The target is a bacterial HEPN domain-containing protein.

Target sequence: MKEDDIRILIQYRMEQADTALADAKFLIDGQRSPQSIVNRSYYAMFYAALALLQCQTKTPSKHTGVISLFDTEFVLKGVFPKELSKNFHKAFELRQKSDYRVMKKISAEQALDTWRKAREFVVALKNHVPP

Starting minibinder: QLSEEEKKFFFRPILARMYIFPDIDKKKLEKEFAKAFEGEDAKKIAKKIVKAAKKELKEILKKERRKQ

Co-folded model of the target and the binder:
């Protein structure tokens, strides 16, 4: 894949992250399902992480592969603070439980916190991508 | 002795988990990863990997202190 094609894909993935954040904000403002807010917030982080992994020509096929590679390739190497990974893992856990009909309720407060953390995550990862 | 695949798919993810979550229950982590192996040696392999990751984590934390 050419360097320009990689840049376009990275930018597209970051746009997906922004769209997911905006969708989550819309759901928050409309007092909608905490589960939907967490879902959109998680995908914002997921797409931002995918964008960074694309810089390394890595395209994992599973969600756990994206989180694991983010942890091993960036957090373990000191590129990002541990807190970003903790927030990513928490969002994944909350999303995973709601998707499998586990008897776990997500509060509106948890959903809002997840969105705030997702916004911080996306900003941090965007600042790492060269123009 | 860890193979290159074992290092990639098990050692580094375990190491990262211990680095990110320093209070993680290491026995629970051994149990979780033992499920990825089959046979009577699964627990021994998982324990070996966690032990190796714990040793490497100490080196990583030493390097972080020297950068301060």
């Amino acid at each position: 894949m050419k360097e320009d094609d990689i840049r376009i894909l990275i930018q597209y993935r970051m746009e997906q992250a922004d769209t997911a954040l905006a969708d989550a904000k819309f759901l928050i403002d409309g007092q909608r399902s905490p589960q939907s807010i967490v879902n959109r917030s998680y995908y914002a982080m997921f797409y931002a992480a995918l964008a960074l992994l694309q810089c390394q020509t890595k395209t994992p096929s599973k969600h756990t592969g994206v989180i694991s590679l983010f942890d091993t390739e960036f957090v373990l190497k000191g590129v990002f603070p541990k807190e970003l990974s903790k927030n990513f893992h928490k969002a994944f856990e909350l999303r995973q439980k709601s998707d499998y009909r586990v008897m776990k309720k997500i509060s509106a407060e948890q959903a809002l916190d997840t969105w705030r953390k997702a916004r911080e995550f996306v900003v941090a990862l965007k600042n790492h991508v060269p123009p | 002795q860890l193979s290159e695949e074992e290092k990639k798919f098990f050692f580094r993810p375990i190491l990262a988990r211990m680095y990110i979550f320093p209070d993680i229950d290491k026995k629970k982590l051994e149990k979780e990863f033992a499920k990825a192996f089959e046979g009577e040696d699964a627990k021994k392999i998982a324990k070996k990997i966690v032990k190796a990751a714990k040793k490497e984590l100490k080196e990583i934390l030493k390097k972080e202190r020297r950068k301060q």

Every structure and every effect on binding here is a computed prediction, presumably a reasonable guess but never a measurement.

What happens when the binder's first helix takes Ala16 to Thr, Tyr19 to Gln and Ile20 to Val?

Prediction: The variant ranks far lower than the starting design, our incumbent, and cannot be placed reliably on the target. In the incumbent, Ala16 nestles against target Asp71, Thr72 and Leu76, Tyr19 lies against target Val75, Leu76 and Lys82, and Ile20 meets target Asp71, Val75 and Ser85. Crowding the first site while taking nonpolar surface from the others may spoil the fit.

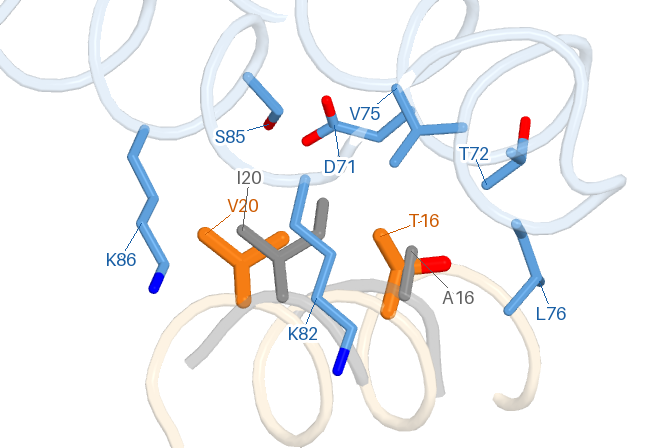
Ile20 to Val and Ala16 to Thr, overlaid on the earlier pose, with old side chains gray, new ones orange and target residues, including Thr72 and Val75, blue. These views use one predicted model apiece and draw its polar contacts as dashes; some don't hold up in repeat predictions, and the text doesn't count them.

How does the binder fare with Pro13 to Glu, Ala16 to Met and Tyr19 to Phe?

Prediction: It ranks far lower, with no dependable pose. Glutamate puts a charge where proline touches target Thr72, and methionine may need more room than alanine's site offers.

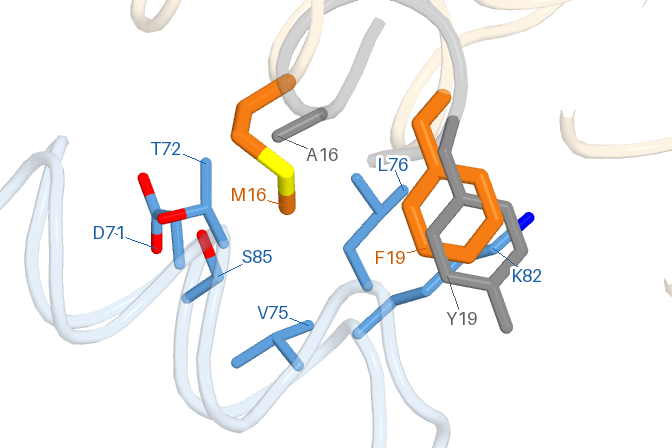
Tyr19 to Phe and Ala16 to Met near target Thr72, Leu76 and Lys82.

What about Tyr19 to Asp with Phe21 to Trp, in the loop after the binder's first helix?

Prediction: The rank is far lower and the placement uncertain. Aspartate seems ill suited to the target's hydrophobic Val75 and Leu76, while tryptophan enlarges the ring that rests against target Lys86 and His89.

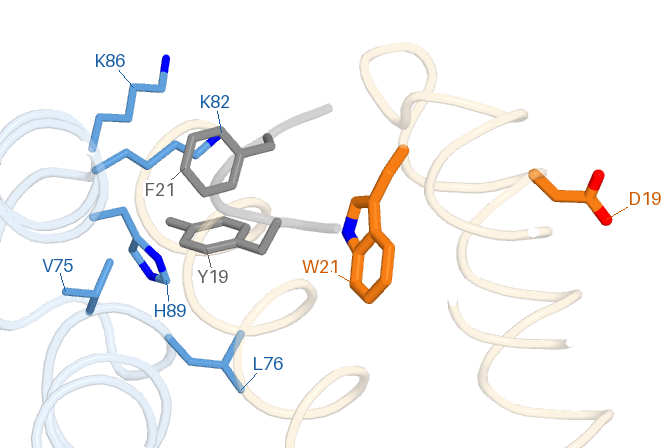
Tyr19 to Asp and Phe21 to Trp, overlaid on the earlier pose near target Leu76 and His89.

Where do Leu15 to Phe, Tyr19 to His and Ile60 to Thr leave the binder?

Prediction: Far lower, without a reliable pose. All three original residues meet target Leu76, though Ile60, on the third helix, only grazes it. The replacements may make that leucine's surroundings too bulky or too polar.

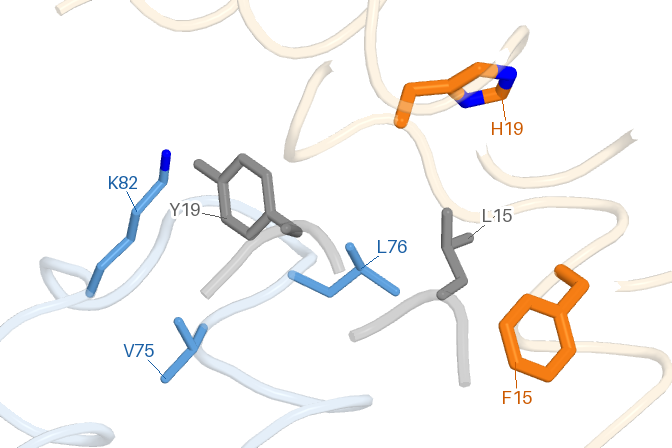
Tyr19 to His and Leu15 to Phe, overlaid on the earlier pose near target Leu76 and Lys82.

What follows from Phe10 to Tyr, Pro13 to Val and Glu38 to Gly in the binder?

Prediction: This variant ranks far higher and becomes the incumbent. Val13 keeps proline's contact with target Thr72 and adds Ser68, while the binder's Phe9 now reaches target Leu69. Valine also restores a backbone NH, which may steady the helix. Positions 10 and 38 make no lasting target contact before or after, but no mutation can be credited separately.

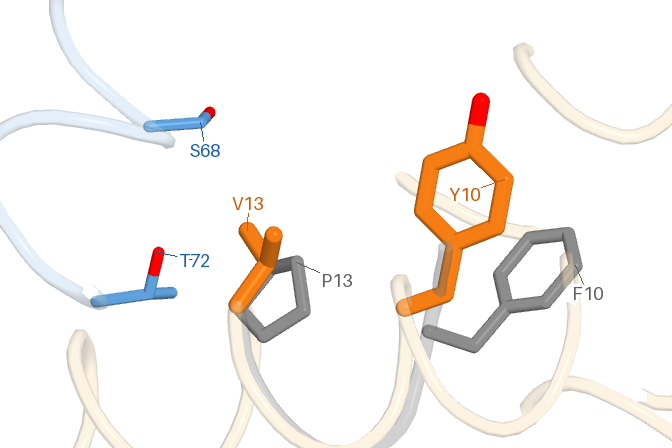
Pro13 to Val and Phe10 to Tyr, with target Ser68 and Thr72.

What if this binder gains hydroxyl groups through Ala16 to Ser and Phe21 to Tyr?

Prediction: It ranks far lower, and its position is unresolved. Beside target Leu76 or His89, a hydroxyl might shed water without finding a hydrogen-bond partner in return.

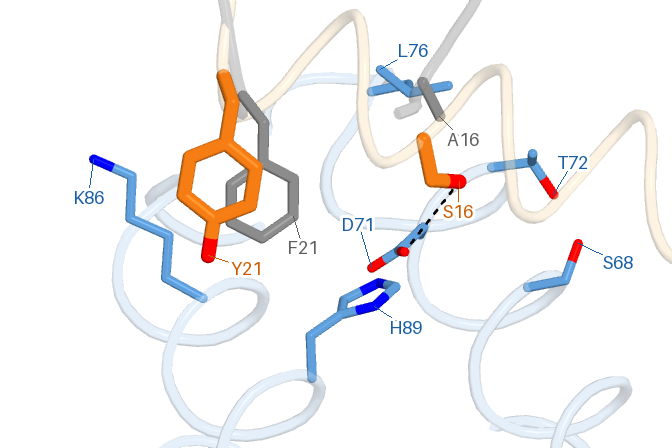
Ala16 to Ser and Phe21 to Tyr near target Thr72, Leu76 and His89.

How do the binder mutations Arg17 to His, Tyr19 to Thr and Ile20 to Val compare?

Prediction: They rank far lower, giving no trustworthy pose. The incumbent's Arg17 leans against target His89. All three replacements are shorter and may fall short of the target surface.

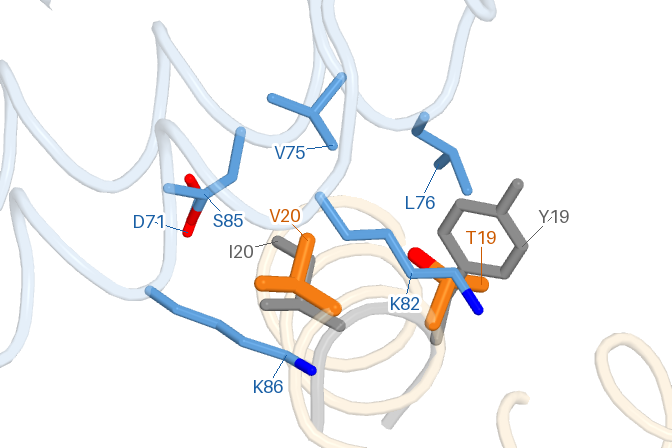
Ile20 to Val and Tyr19 to Thr, overlaid on the earlier pose near target Val75 and Lys82.

What comes of Ala16 to Ile and Tyr19 to Lys in the binder?

Prediction: A far lower rank, with no reliable placement. Branched isoleucine could crowd target Thr72, and the new lysine could repel target Lys82.

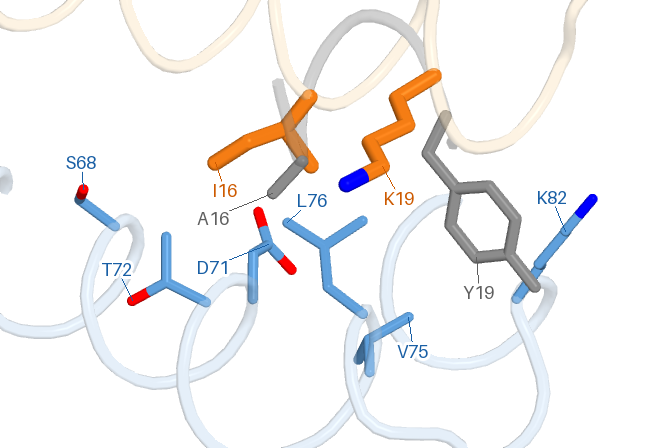
Ala16 to Ile and Tyr19 to Lys near target Thr72 and Lys82.

Suppose the binder takes Phe9 to Leu, Arg12 to Tyr and Ile60 to Leu: what then?

Prediction: The variant ranks about level with the incumbent, which stays. Arg12 forms a salt bridge with target Glu73 and a hydrogen bond to the backbone of Thr72, whereas Tyr12 merely brushes Thr72 and Leu76. Leu9 gives up target Leu69 for a faint touch on Thr64, and Leu60 still grazes Leu76. Removing arginine's charge from beside target Lys77 may offset the losses.

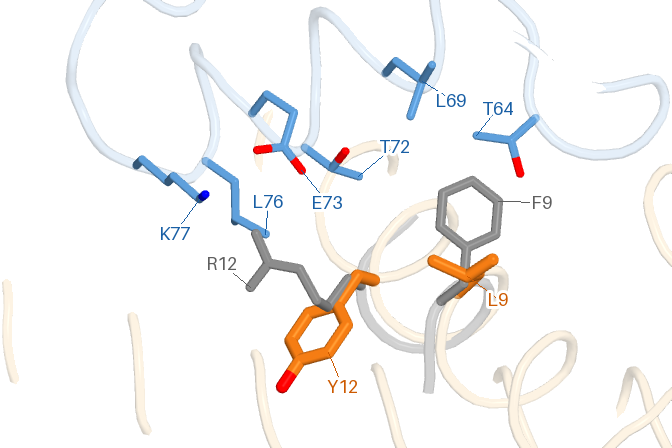
Arg12 to Tyr and Phe9 to Leu near target Leu69, Glu73 and Lys77.

And with the binder's Arg12 to His and Tyr19 to Phe?

Prediction: The rank is far lower. His12 loses arginine's polar bonds and only skims target Thr72 and Leu76, much as tyrosine does. Phe19 still touches target Leu76 and Lys82 and keeps the backbone hydrogen bond to Lys82. These contacts do not explain so large a drop.

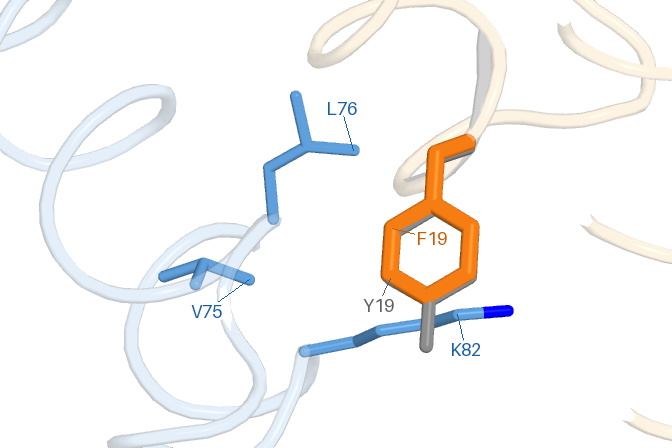
Tyr19 to Phe beside target Val75, Leu76 and Lys82.

What do Leu15 to Phe, Arg17 to Lys and Tyr19 to Trp do to the binder?

Prediction: It ranks far lower, with uncertain docking. Two enlarged side chains may compete for space around target Leu76, and lysine lacks the flat guanidinium group that arginine can offer target His89.

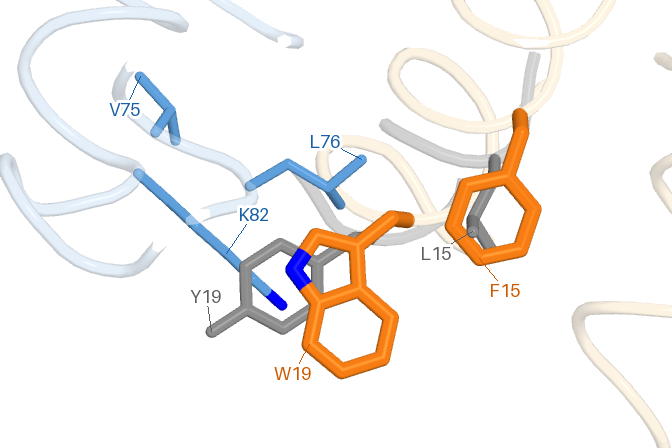
Tyr19 to Trp and Leu15 to Phe near target Leu76 and Lys82.

How does the binder respond to Val13 to Leu, Tyr19 to Phe and Phe21 to Met?

Prediction: It ranks far lower and finds no convincing pose. All the replacements are hydrophobic, so shape may matter: leucine is longer than the valine beside target Ser68 and Thr72, and methionine offers target His89 no ring.

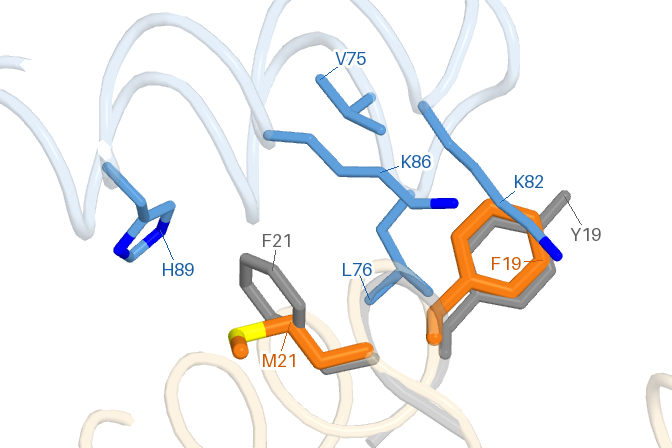
Tyr19 to Phe and Phe21 to Met, overlaid on the earlier pose near target Lys82 and His89.

Where does a binder with Arg12 to Ala, Tyr19 to Phe and Ile20 to Leu stand?

Prediction: Far lower, with no dependable placement. Alanine cannot bridge to target Glu73, though the Tyr12 variant holds its rank without that bridge. Leucine's shifted branch beside target Val75, or the missing hydroxyl at binder position 19, may contribute.

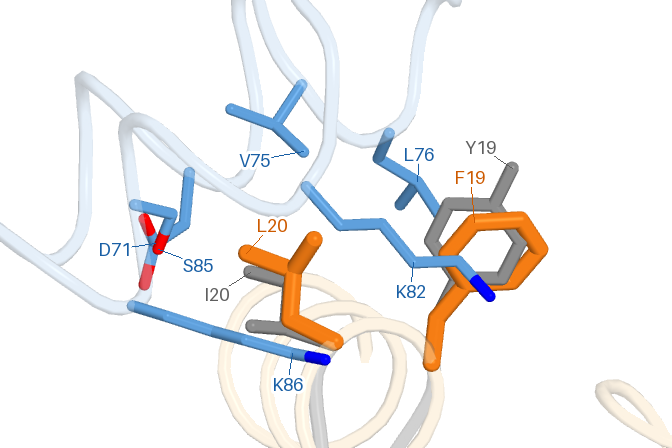
Ile20 to Leu and Tyr19 to Phe, overlaid on the earlier pose near target Val75 and Ser85.

What is the effect of Ala16 to Gly, Phe21 to Tyr and Ile60 to Phe in the binder?

Prediction: The variant ranks far lower, its pose in doubt. Glycine removes the methyl group facing target Thr72 and Leu76 and tends to loosen helices, though either new aromatic residue could share the blame.

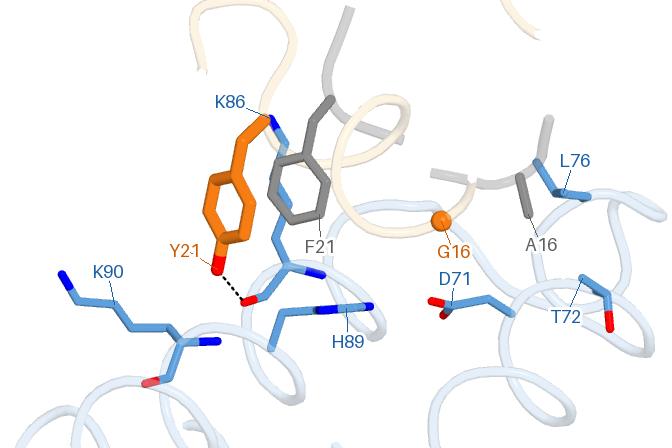
Phe21 to Tyr and Ala16 to Gly near target Thr72, Lys86 and His89.

What if the binder pairs Ile20 to Val with Phe21 to Trp?

Prediction: It ranks lower. Val20 touches target Ser85 and Lys86 but loses isoleucine's contacts with Asp71 and Val75. Trp21 still meets target Lys86 and His89, while the binder's Arg17 loses His89. The shorter valine may leave a gap, and the larger ring may displace the arginine.

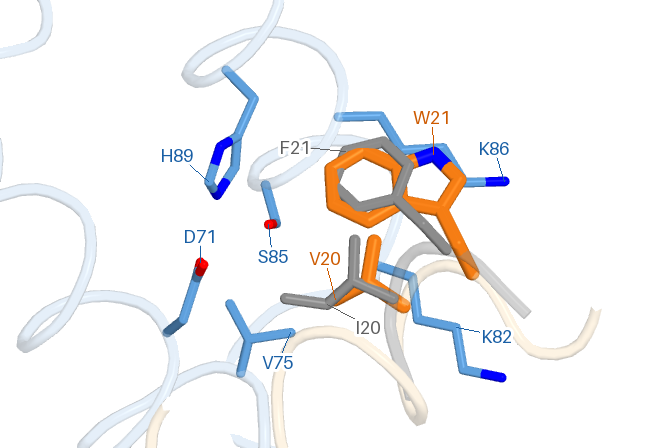
Ile20 to Val and Phe21 to Trp near target Val75, Ser85 and His89.

How about the binder's Ala16 to Gly with Ile20 to Met?

Prediction: This pair ranks far lower and yields no reliable pose. Both original residues touch target Asp71 from neighboring helical turns, and more flexible replacements may blur that shared surface.

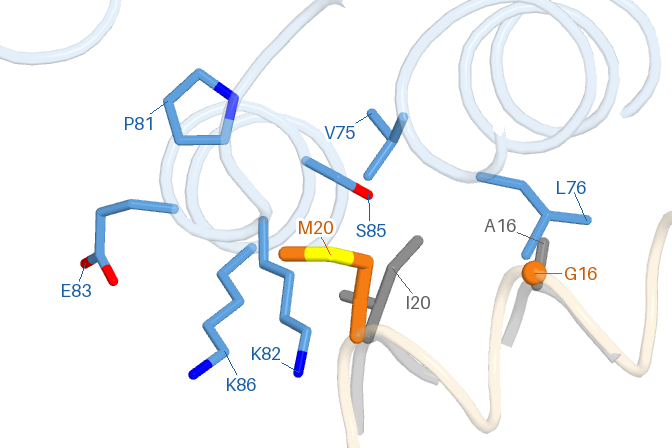
Ile20 to Met and Ala16 to Gly, overlaid on the earlier pose near target Val75 and Leu76.

What do Ala36 to Glu and Leu57 to Ala, in the binder's second and third helices, bring?

Prediction: The variant ranks higher and takes over as incumbent. Neither position holds a steady target contact before or after, so contacts do not explain the gain. An effect on the binder's own fold is possible.

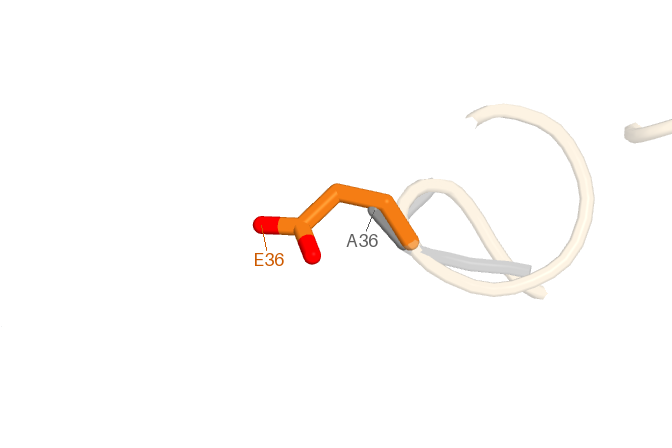
Ala36 to Glu, with no target residue close enough to draw.

How does this binder do with Arg12 to Gln, Val13 to Asn and Tyr19 to Trp?

Prediction: It ranks far lower. Gln12 still touches target Thr72 but loses arginine's polar bonds. Asn13 hydrogen-bonds to target Ser68, yet both it and the binder's Ala16 lose Thr72. Trp19 keeps tyrosine's contacts and adds target Val75. The new contacts apparently cannot repay the looser fit around Thr72.

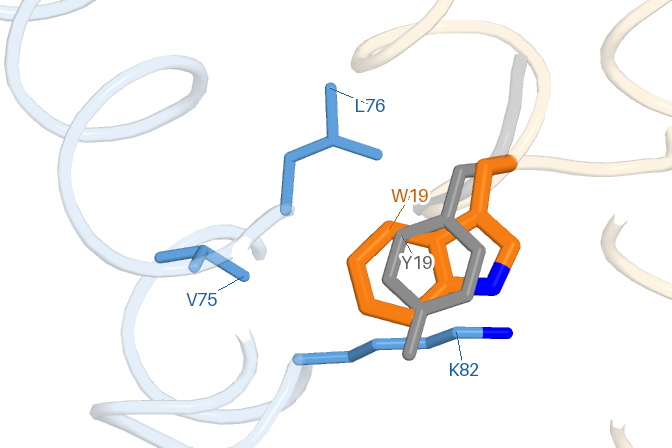
Tyr19 to Trp beside target Val75, Leu76 and Lys82.

What results from the binder's Arg17 to Lys and Tyr19 to Leu?

Prediction: A far lower rank. Lys17 only grazes target His89. Leu19 keeps the backbone hydrogen bond to target Lys82 but loses the ring's packing against Leu76 and Lys82, and the binder's Ala16 loses target Thr72. That hydrogen bond seems insufficient without the surrounding fit.

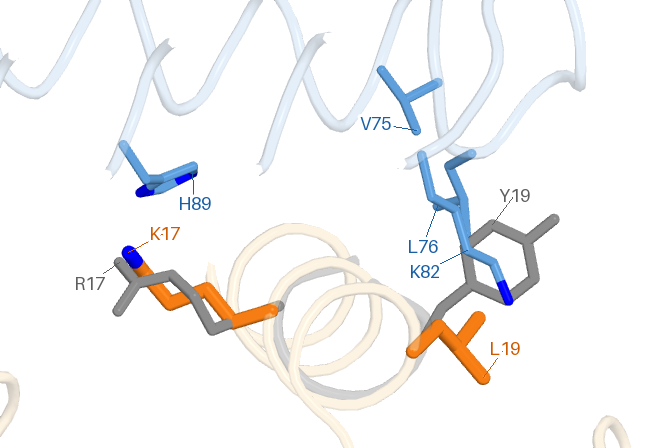
Tyr19 to Leu and Arg17 to Lys near target Leu76, Lys82 and His89.

The best design carries Phe10 to Tyr, Pro13 to Val, Ala36 to Glu, Glu38 to Gly and Leu57 to Ala. It ranks far higher than the start, and its interface is predicted with confidence.

Final sequence: QLSEEEKKFYFRVILARMYIFPDIDKKKLEKEFAKEFGGEDAKKIAKKIVKAAKKEAKEILKKERRKQ

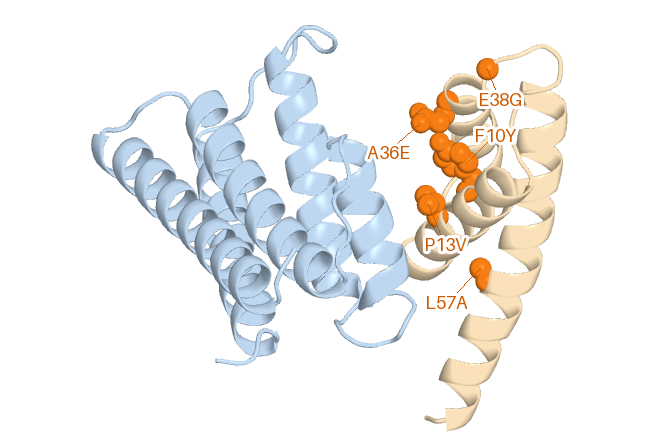
The final complex, with the target pale blue, the binder pale orange and side chains that differ from the start as orange spheres.

So what does this target want? The predictions favor a closely fitted binder helix with small Ala16 against target Asp71, Thr72 and Leu76, Tyr19 against Leu76 and Lys82, and branched Ile20 against Asp71, Val75, Ser85 and Lys86. Just beyond the helix, they favor Phe21's plain ring against target Lys86 and His89. Every variant altering any of these four positions ranks lower, although mutations always come in groups, so individual preferences remain inferences.

Around that core, the predictions favor compact, nonpolar Val13 by target Ser68 and Thr72, Leu15 by Leu76 and long Arg17 by His89. The binder's Phe9 and Arg12 seem more negotiable, despite arginine's salt bridge. The changes to avoid appear to be added bulk, polarity or glycine at binder position 16, any substitute for Tyr19, even another aromatic, and a shortened or reshaped side chain at position 20.